Side-chain swaps in a minibinder for a Thauera cation transporter

The target is a cation transporter from Thauera: MPAFETLRDGLGRVRIAHHIPGRIRLRVDDPELIADVPGRAQLARVQGLLERMPGVVSLRVNLMARSCTLEYDHEVIPFAAWGDLIAGRRTAAAARFETLLRAVYDEFAGSRA

The starting minibinder is: SDYEELFLEAFEEPDPKGAAEILRRYVKAVEGRLAGRRRARATLDYDEDGNPVVTIRFYDEDD

Structure prediction before any mutation:
């Protein structure tokens, strides 16, 4: 299991294609990220974290378009948190999002057989 | 058992019809499992260009 910081930093390679409160579309523009097994495995682990994250209502994944649209409860995950976390900005919103992600990561790592 | 490997396998498949076949197995595997703390339901659809799209929706209900 890679370190939390490695997975968090991997989010910086994702671009916000469209975002309104409660719905965000994410894309991976860099084909090299998905060209090899380590990059694809990293994306799968990120998806696993998002699937477990409190406040995520749905995921819509289009692999050929390299995009994912999420519906989320913006009272749980603040609207600004997505852009702040992805950009590496150190804001209260990003810190809240990171706290939620770290809690999921700890559960995910602890659930390995 | 490794439905996440099915997701990765679909990533590698360049043909949309081939990817859809792999993703059908992925959807079935996801529906039989809890995703984290919630139940999950998954469906396979297609976009305007005929590319497969997977939707996973989460529910909080417990018995």
């Amino acid at each position: 299991m890679p370190a939390f910081e490695t997975l968090r930093d991997g989010l910086g390679r994702v671009r916000i294609a469209h975002h309104i409160p409660g719905r965000i579309r994410l894309r991976v523009d860099d084909p090299e990220l998905i060209a090899d097994v380590p990059g694809r495995a990293q994306l799968a682990r990120v998806q696993g974290l998002l699937e477990r994250m409190p406040g995520v209502v749905s995921l819509r994944v289009n692999l050929m378009a390299r995009s994912c649209t999420l519906e989320y409860d913006h009272e749980v995950i603040p609207f600004a948190a997505w852009g702040d976390l992805i950009a590496g900005r150190r804001t209260a919103a990003a810190a809240r999002f990171e706290t939620l992600l770290r809690a999921v990561y700890d559960e995910f790592a602890g659930s390995r057989a | 058992s490794d439905y996440e490997e099915l997701f990765l396998e679909a990533f590698e498949e360049p043909d949309p019809k081939g990817a859809a076949e792999i993703l059908r197995r992925y959807v079935k595997a996801v529906e039989g499992r809890l995703a984290g703390r919630r139940r999950a339901r998954a469906t396979l659809d297609y976009d305007e260009d005929g590319n497969p799209v997977v939707t996973i929706r989460f529910y909080d209900e417990d018995d």

All structures and binding effects here are computed, and none has been tested in an experiment.

What happens when the first round swaps the binder's A to V at position 19 and R to G at position 37? Predicted affinity is essentially unchanged, so the starting design remains the current lead. Position 19, in the second helix, only grazes target M64 with either side chain, and loop position 37 has no lasting target contact before or after.

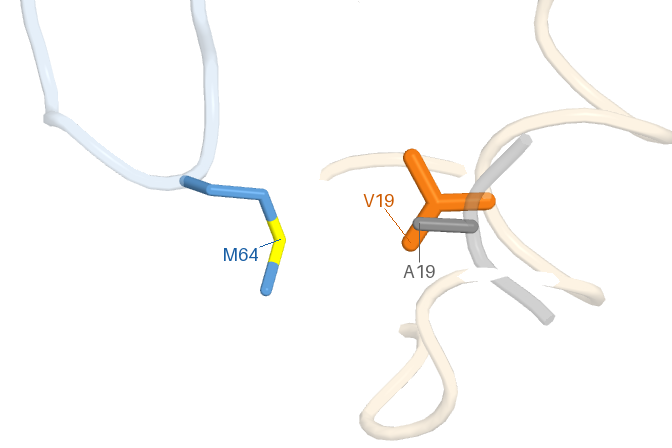
A to V at position 19 beside target M64, with the old side chain gray, the new one orange and the target blue. These views use one predicted model apiece and draw its polar contacts as dashes; the text goes by what most predictions agree on, which may be fewer bonds.

How about E to L at position 13 and V to W at position 53? Predicted affinity decreases sharply, and the binder can no longer be placed reliably. Its loop residue E13 only brushed target M64, while V53, on the second strand, lay against target R60 and N62. Tryptophan may be too bulky there.

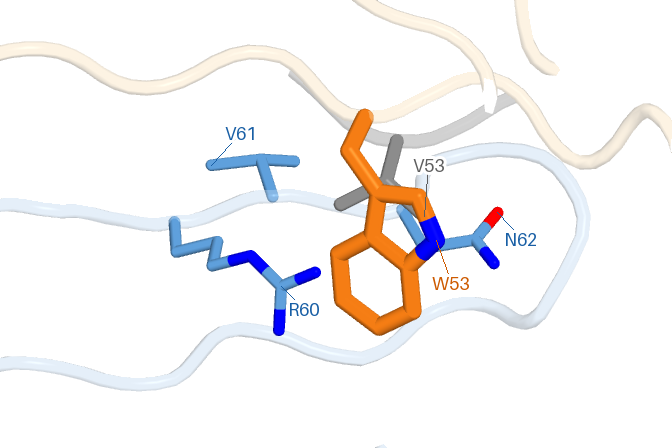
V to W at position 53, with target R60, V61 and N62.

What comes of F to L at position 11 and A to H at position 35? Predicted affinity increases, and both swaps enter the current lead. In the first helix, leucine keeps phenylalanine's contacts with target R40 and L63 but gives up I34 and L43. In the loop, histidine rests against target E51, which alanine hardly reached. That added reach may help, though the two effects cannot be separated.

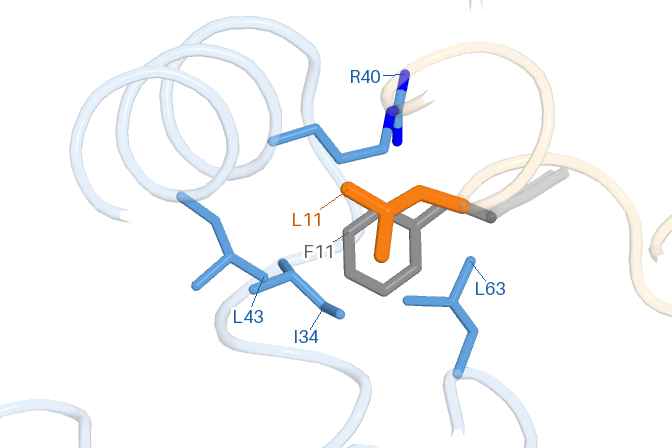
F to L at position 11 among target I34, R40, L43 and L63.

Does L to E at position 8, with G to R at position 32, make a difference? The pair is predicted to stabilize the complex and is carried forward. In the first helix, leucine touched target R40, and glutamate reaches A41 too. Position 32, in the second helix, stays clear of the target. Binder H35 gains a hydrogen bond to target E51, while binder E12 loses its salt bridge to target R40, leaving the source of the gain uncertain.

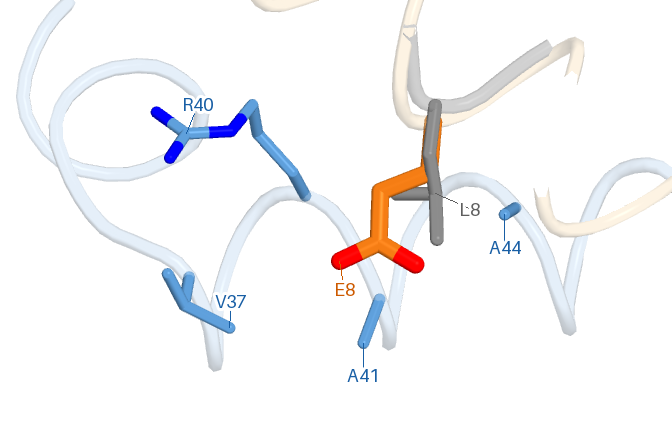
L to E at position 8, with target V37, R40, A41 and A44.

What about E to L at position 4, E to A at position 12 and V to D at position 53? Predicted affinity increases, and all three join the current lead. In the first helix, L4 keeps the contact with target F108 and adds G48, plausible neighbors for a nonpolar side chain, while A12 still touches target R40. On the strand, D53 trades contact with target N62 for a salt bridge to the positive R60.

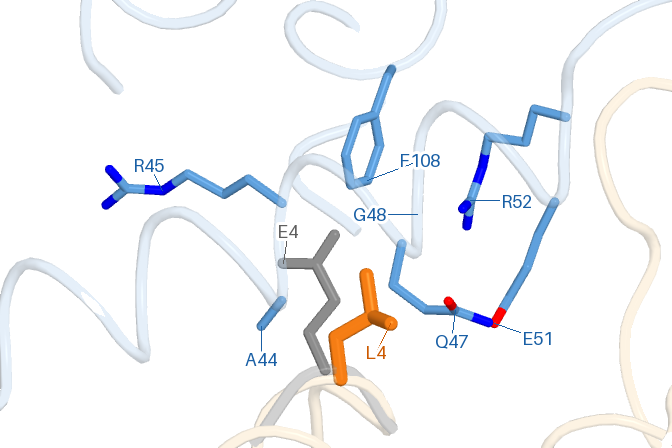
E to L at position 4, with target residues including G48 and F108.

How does the binder take L to I at position 4 and D to F at position 15? Predicted affinity decreases steeply, and no dependable bound structure emerges. Isoleucine branches nearer the backbone and may fit poorly against target G48 and F108. Alternatively, phenylalanine may disturb the loop where aspartate skimmed target M64.

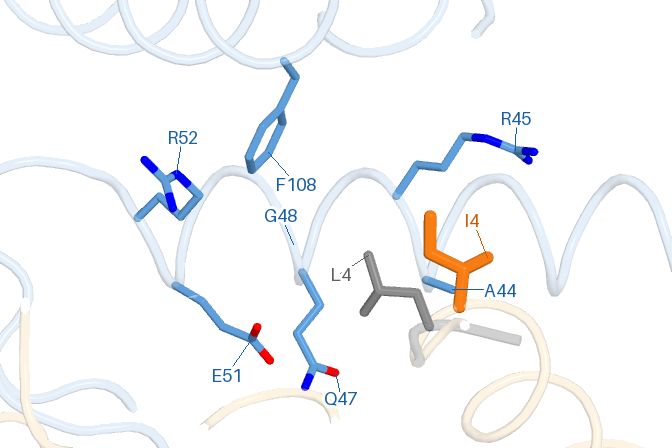
L to I at position 4, near target G48 and F108.

And L to M at position 4 with F to S at position 7? This round is predicted to destabilize the complex greatly. Methionine meets target A44 and R45 instead of G48 and F108. One helical turn along, the binder's F7 ring covered target A44, Q47, V61 and L63, whereas serine scarcely reaches Q47. Emptying that space is a likely cause.

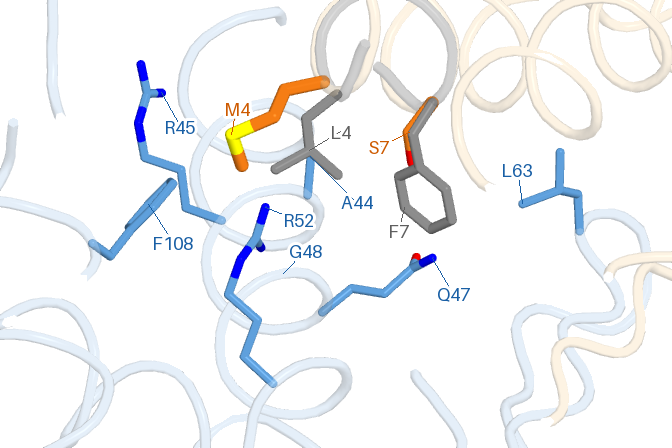
L to M at position 4 and F to S at position 7, with target A44, R45, Q47, G48, L63 and F108.

What follows from H to N at position 35 and F to M at position 58? Predicted affinity decreases. Asparagine loses histidine's hydrogen bond and packing with target E51. On the second strand, methionine preserves the backbone bond to target V57 and contact with V56 and L59, but misses E51 and S58. Other binder residues move against target E51, apparently without making up the loss.

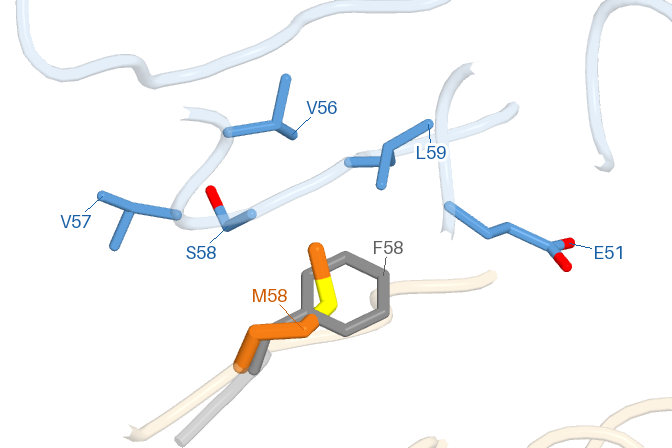
F to M at position 58, with target E51 and V56 through L59.

What if the swaps are F to Y at position 7 and D to V at position 15? There is a large decrease in predicted affinity, and the binding arrangement becomes uncertain. Tyrosine's hydroxyl may be hard to accommodate where phenylalanine met target V61 and L63, although the loop swap could also be responsible.

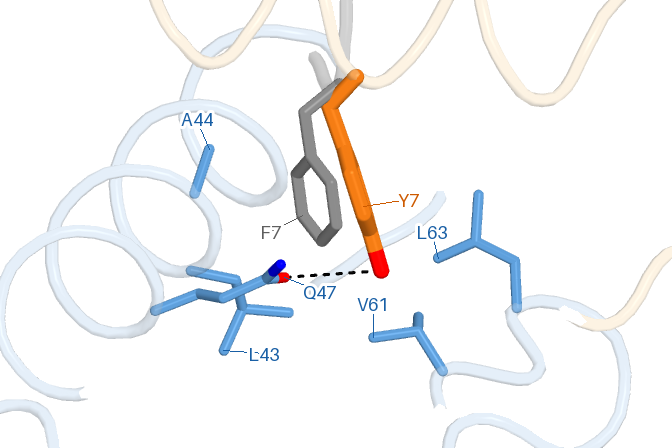
F to Y at position 7 among target A44, Q47, V61 and L63.

How do R to K at position 57 and F to Q at position 58 fare? They are predicted to destabilize the complex. Lysine leans on target S58 but lacks arginine's salt bridge to E71. Glutamine hydrogen bonds to the backbone of target E51, yet loses the ring's packing against V56 and L59. Either loss along this strand could matter.

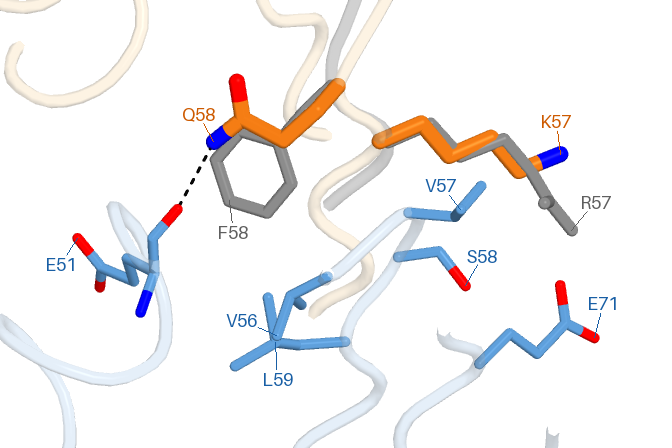
R to K at position 57 and F to Q at position 58, with target E51, V56 through L59 and E71.

What is the effect of A to G at position 10, P to L at position 16 and F to Y at position 58? Predicted affinity decreases greatly. Positions 10 and 16 still graze target L63 and touch M64, respectively. Tyrosine adds a hydrogen bond to target E51 but loses V56, and binder R38 releases the backbone of target M53. Glycine might also loosen the first helix, a cost that contacts would not show.

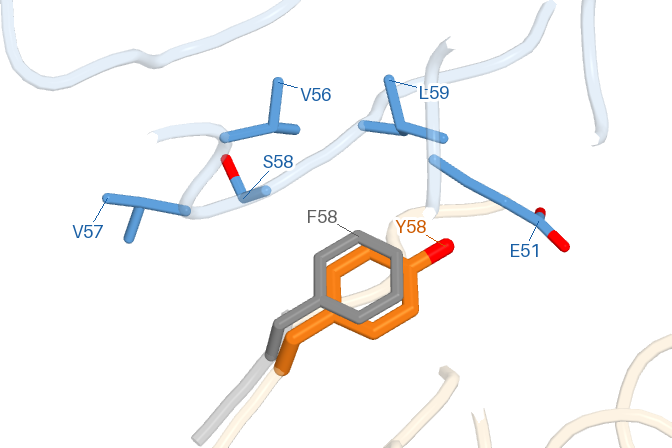
F to Y at position 58, with target E51 and V56 through L59.

What about D to R at position 2, R to F at position 33 and D to G at position 47? Together they are predicted to destabilize the complex severely. Position 2 stays off the target. In the loop, F33 replaces a like-charge encounter with target R52 by packing, which looks helpful. However, G47 removes the first strand's hydrogen bond to target N62, and binder H35 leaves target E51. Those losses, or glycine's flexibility, may dominate.

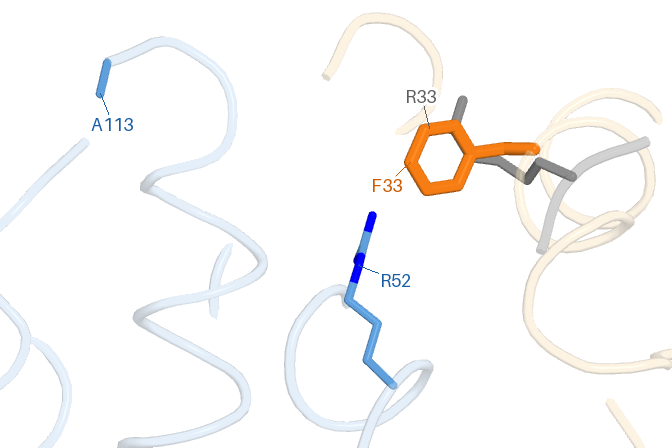
R to F at position 33, with target R52 and A113.

Where do N to E at position 51 and F to N at position 58 take the design? Predicted affinity decreases sharply. Binder position 51, on the second strand, retains its contact with target M64. Binder N58 bonds to the target backbone at E51 and V56 but supplies none of the ring's packing, and binder Y3 and H35 lose contacts with target E51. Polar bonds again seem a poor substitute for phenylalanine.

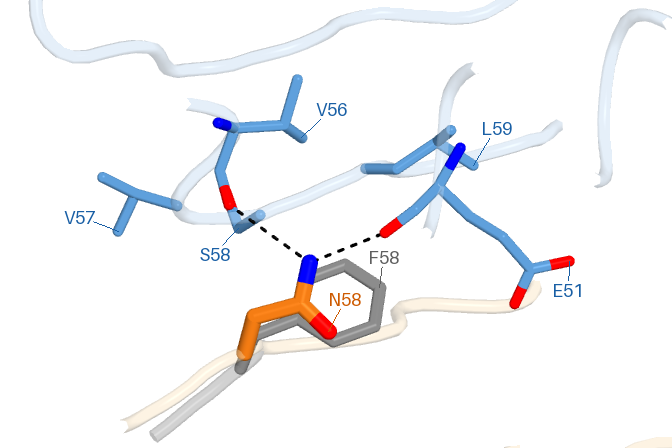
F to N at position 58, with target E51 and V56 through L59.

Does L to Q at position 11, alongside P to M at position 14, change things? Predicted affinity holds roughly steady, and the current lead stays. Glutamine keeps target R40 and L63, losing the L43 contact that leucine has by now regained. Loop position 14 merely brushes target M64 either way. Position 11 thus seems to tolerate a polar tip.

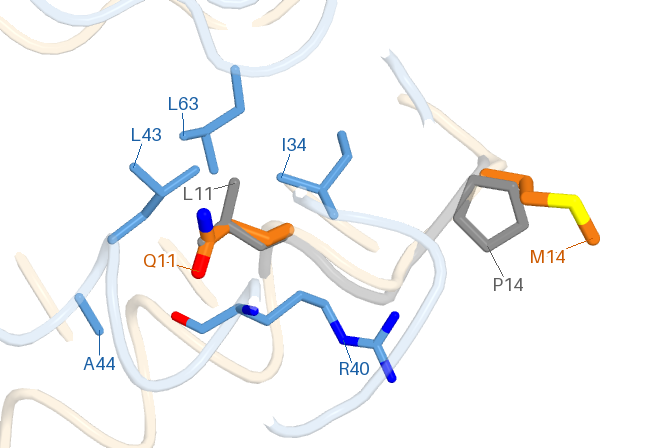
L to Q at position 11 and P to M at position 14, with target R40, L43 and L63.

What happens with R to G at position 38 and D to N at position 53? Predicted affinity decreases. Glycine removes the loop's hydrogen bonds to the backbone of target M53 and V56. Neutral asparagine touches target R60 and N62 but cannot form the salt bridge. Binder D45 pairs with target R60 instead, so the missing arginine may be the larger cost.

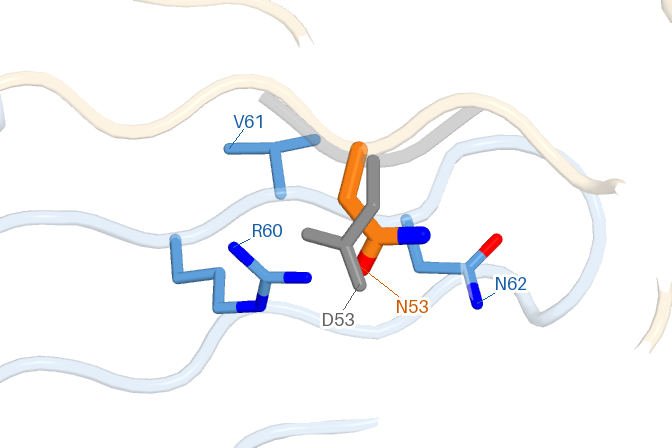
D to N at position 53, with target R60, V61 and N62.

How about D to E at position 15 and N to H at position 51? The complex is predicted to be about as stable as before, and neither swap is kept. The loop residue remains acidic and only just reaches target M64, while histidine lies against that methionine much as asparagine did.

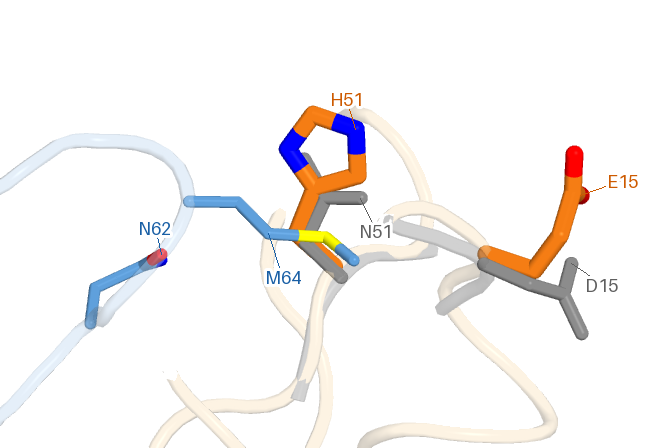
D to E at position 15 and N to H at position 51, with target N62 and M64.

What do P to F at position 16 and A to L at position 19 bring? Predicted affinity decreases by a wide margin. Phenylalanine loses most of proline's contact with target M64. Binder L19 now reaches target L63, but binder L23 no longer does, and H35 loses its hydrogen bond to target E51. Two larger side chains may shift the second helix out of place.

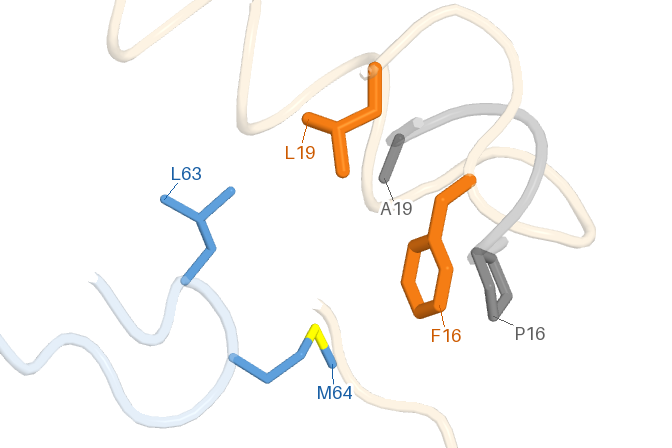
P to F at position 16 and A to L at position 19 near target L63 and M64, with the old binder overlaid on the new pose.

And D to E at position 2, E to R at position 5 and E to A at position 8? Predicted affinity stays about level, leaving the current lead in place. Positions 2 and 5, near the binder's start, make no persistent target contact. Alanine keeps target R40 and drops A41, suggesting that position 8 does not need a negative charge.

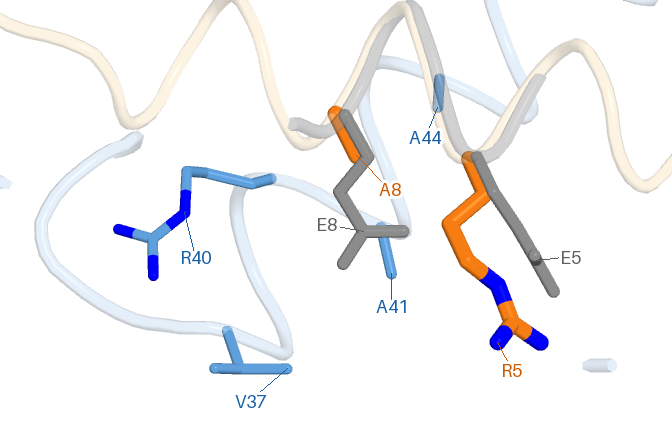
E to A at position 8 and E to R at position 5, with target V37, R40, A41 and A44.

The best design overall comes from the fifth round and carries L4, E8, L11, A12, R32, H35 and D53. Its predicted affinity is far higher than that of the starting design, and its interface is modeled with confidence.

Its sequence is: SDYLELFEEALAEPDPKGAAEILRRYVKAVERRLHGRRRARATLDYDEDGNPDVTIRFYDEDD

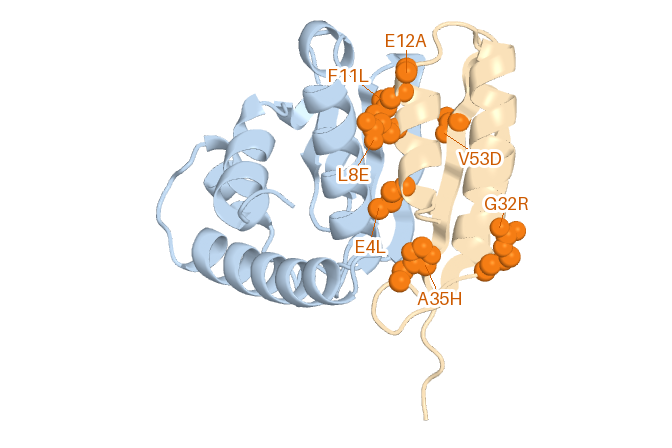
The final complex, with the target pale blue, the binder pale orange and side chains that differ from the start as orange spheres.

For this target, the predictions favor a binder strand whose V54, I56 and F58 pair through the backbone with target V61, L59 and V57. Alongside it, they favor nonpolar helix contacts: binder L4 against target G48 and F108, and binder F7 and L23 against target L63. Phenylalanine looks best at binder positions 7 and 58, where every replacement, even tyrosine, lowers predicted affinity, though always in company with other swaps.

Around that core, the favored polar contacts join binder H35 to target E51, binder R38 to the target backbone, and binder D47, D53 and R57 to target N62, R60 and E71, respectively. Binder positions 8, 11 and 51 appear more forgiving. The predictions argue against glycine in place of hydrogen-bonding side chains, a large ring at position 53, and added bulk at positions 16 and 19 together.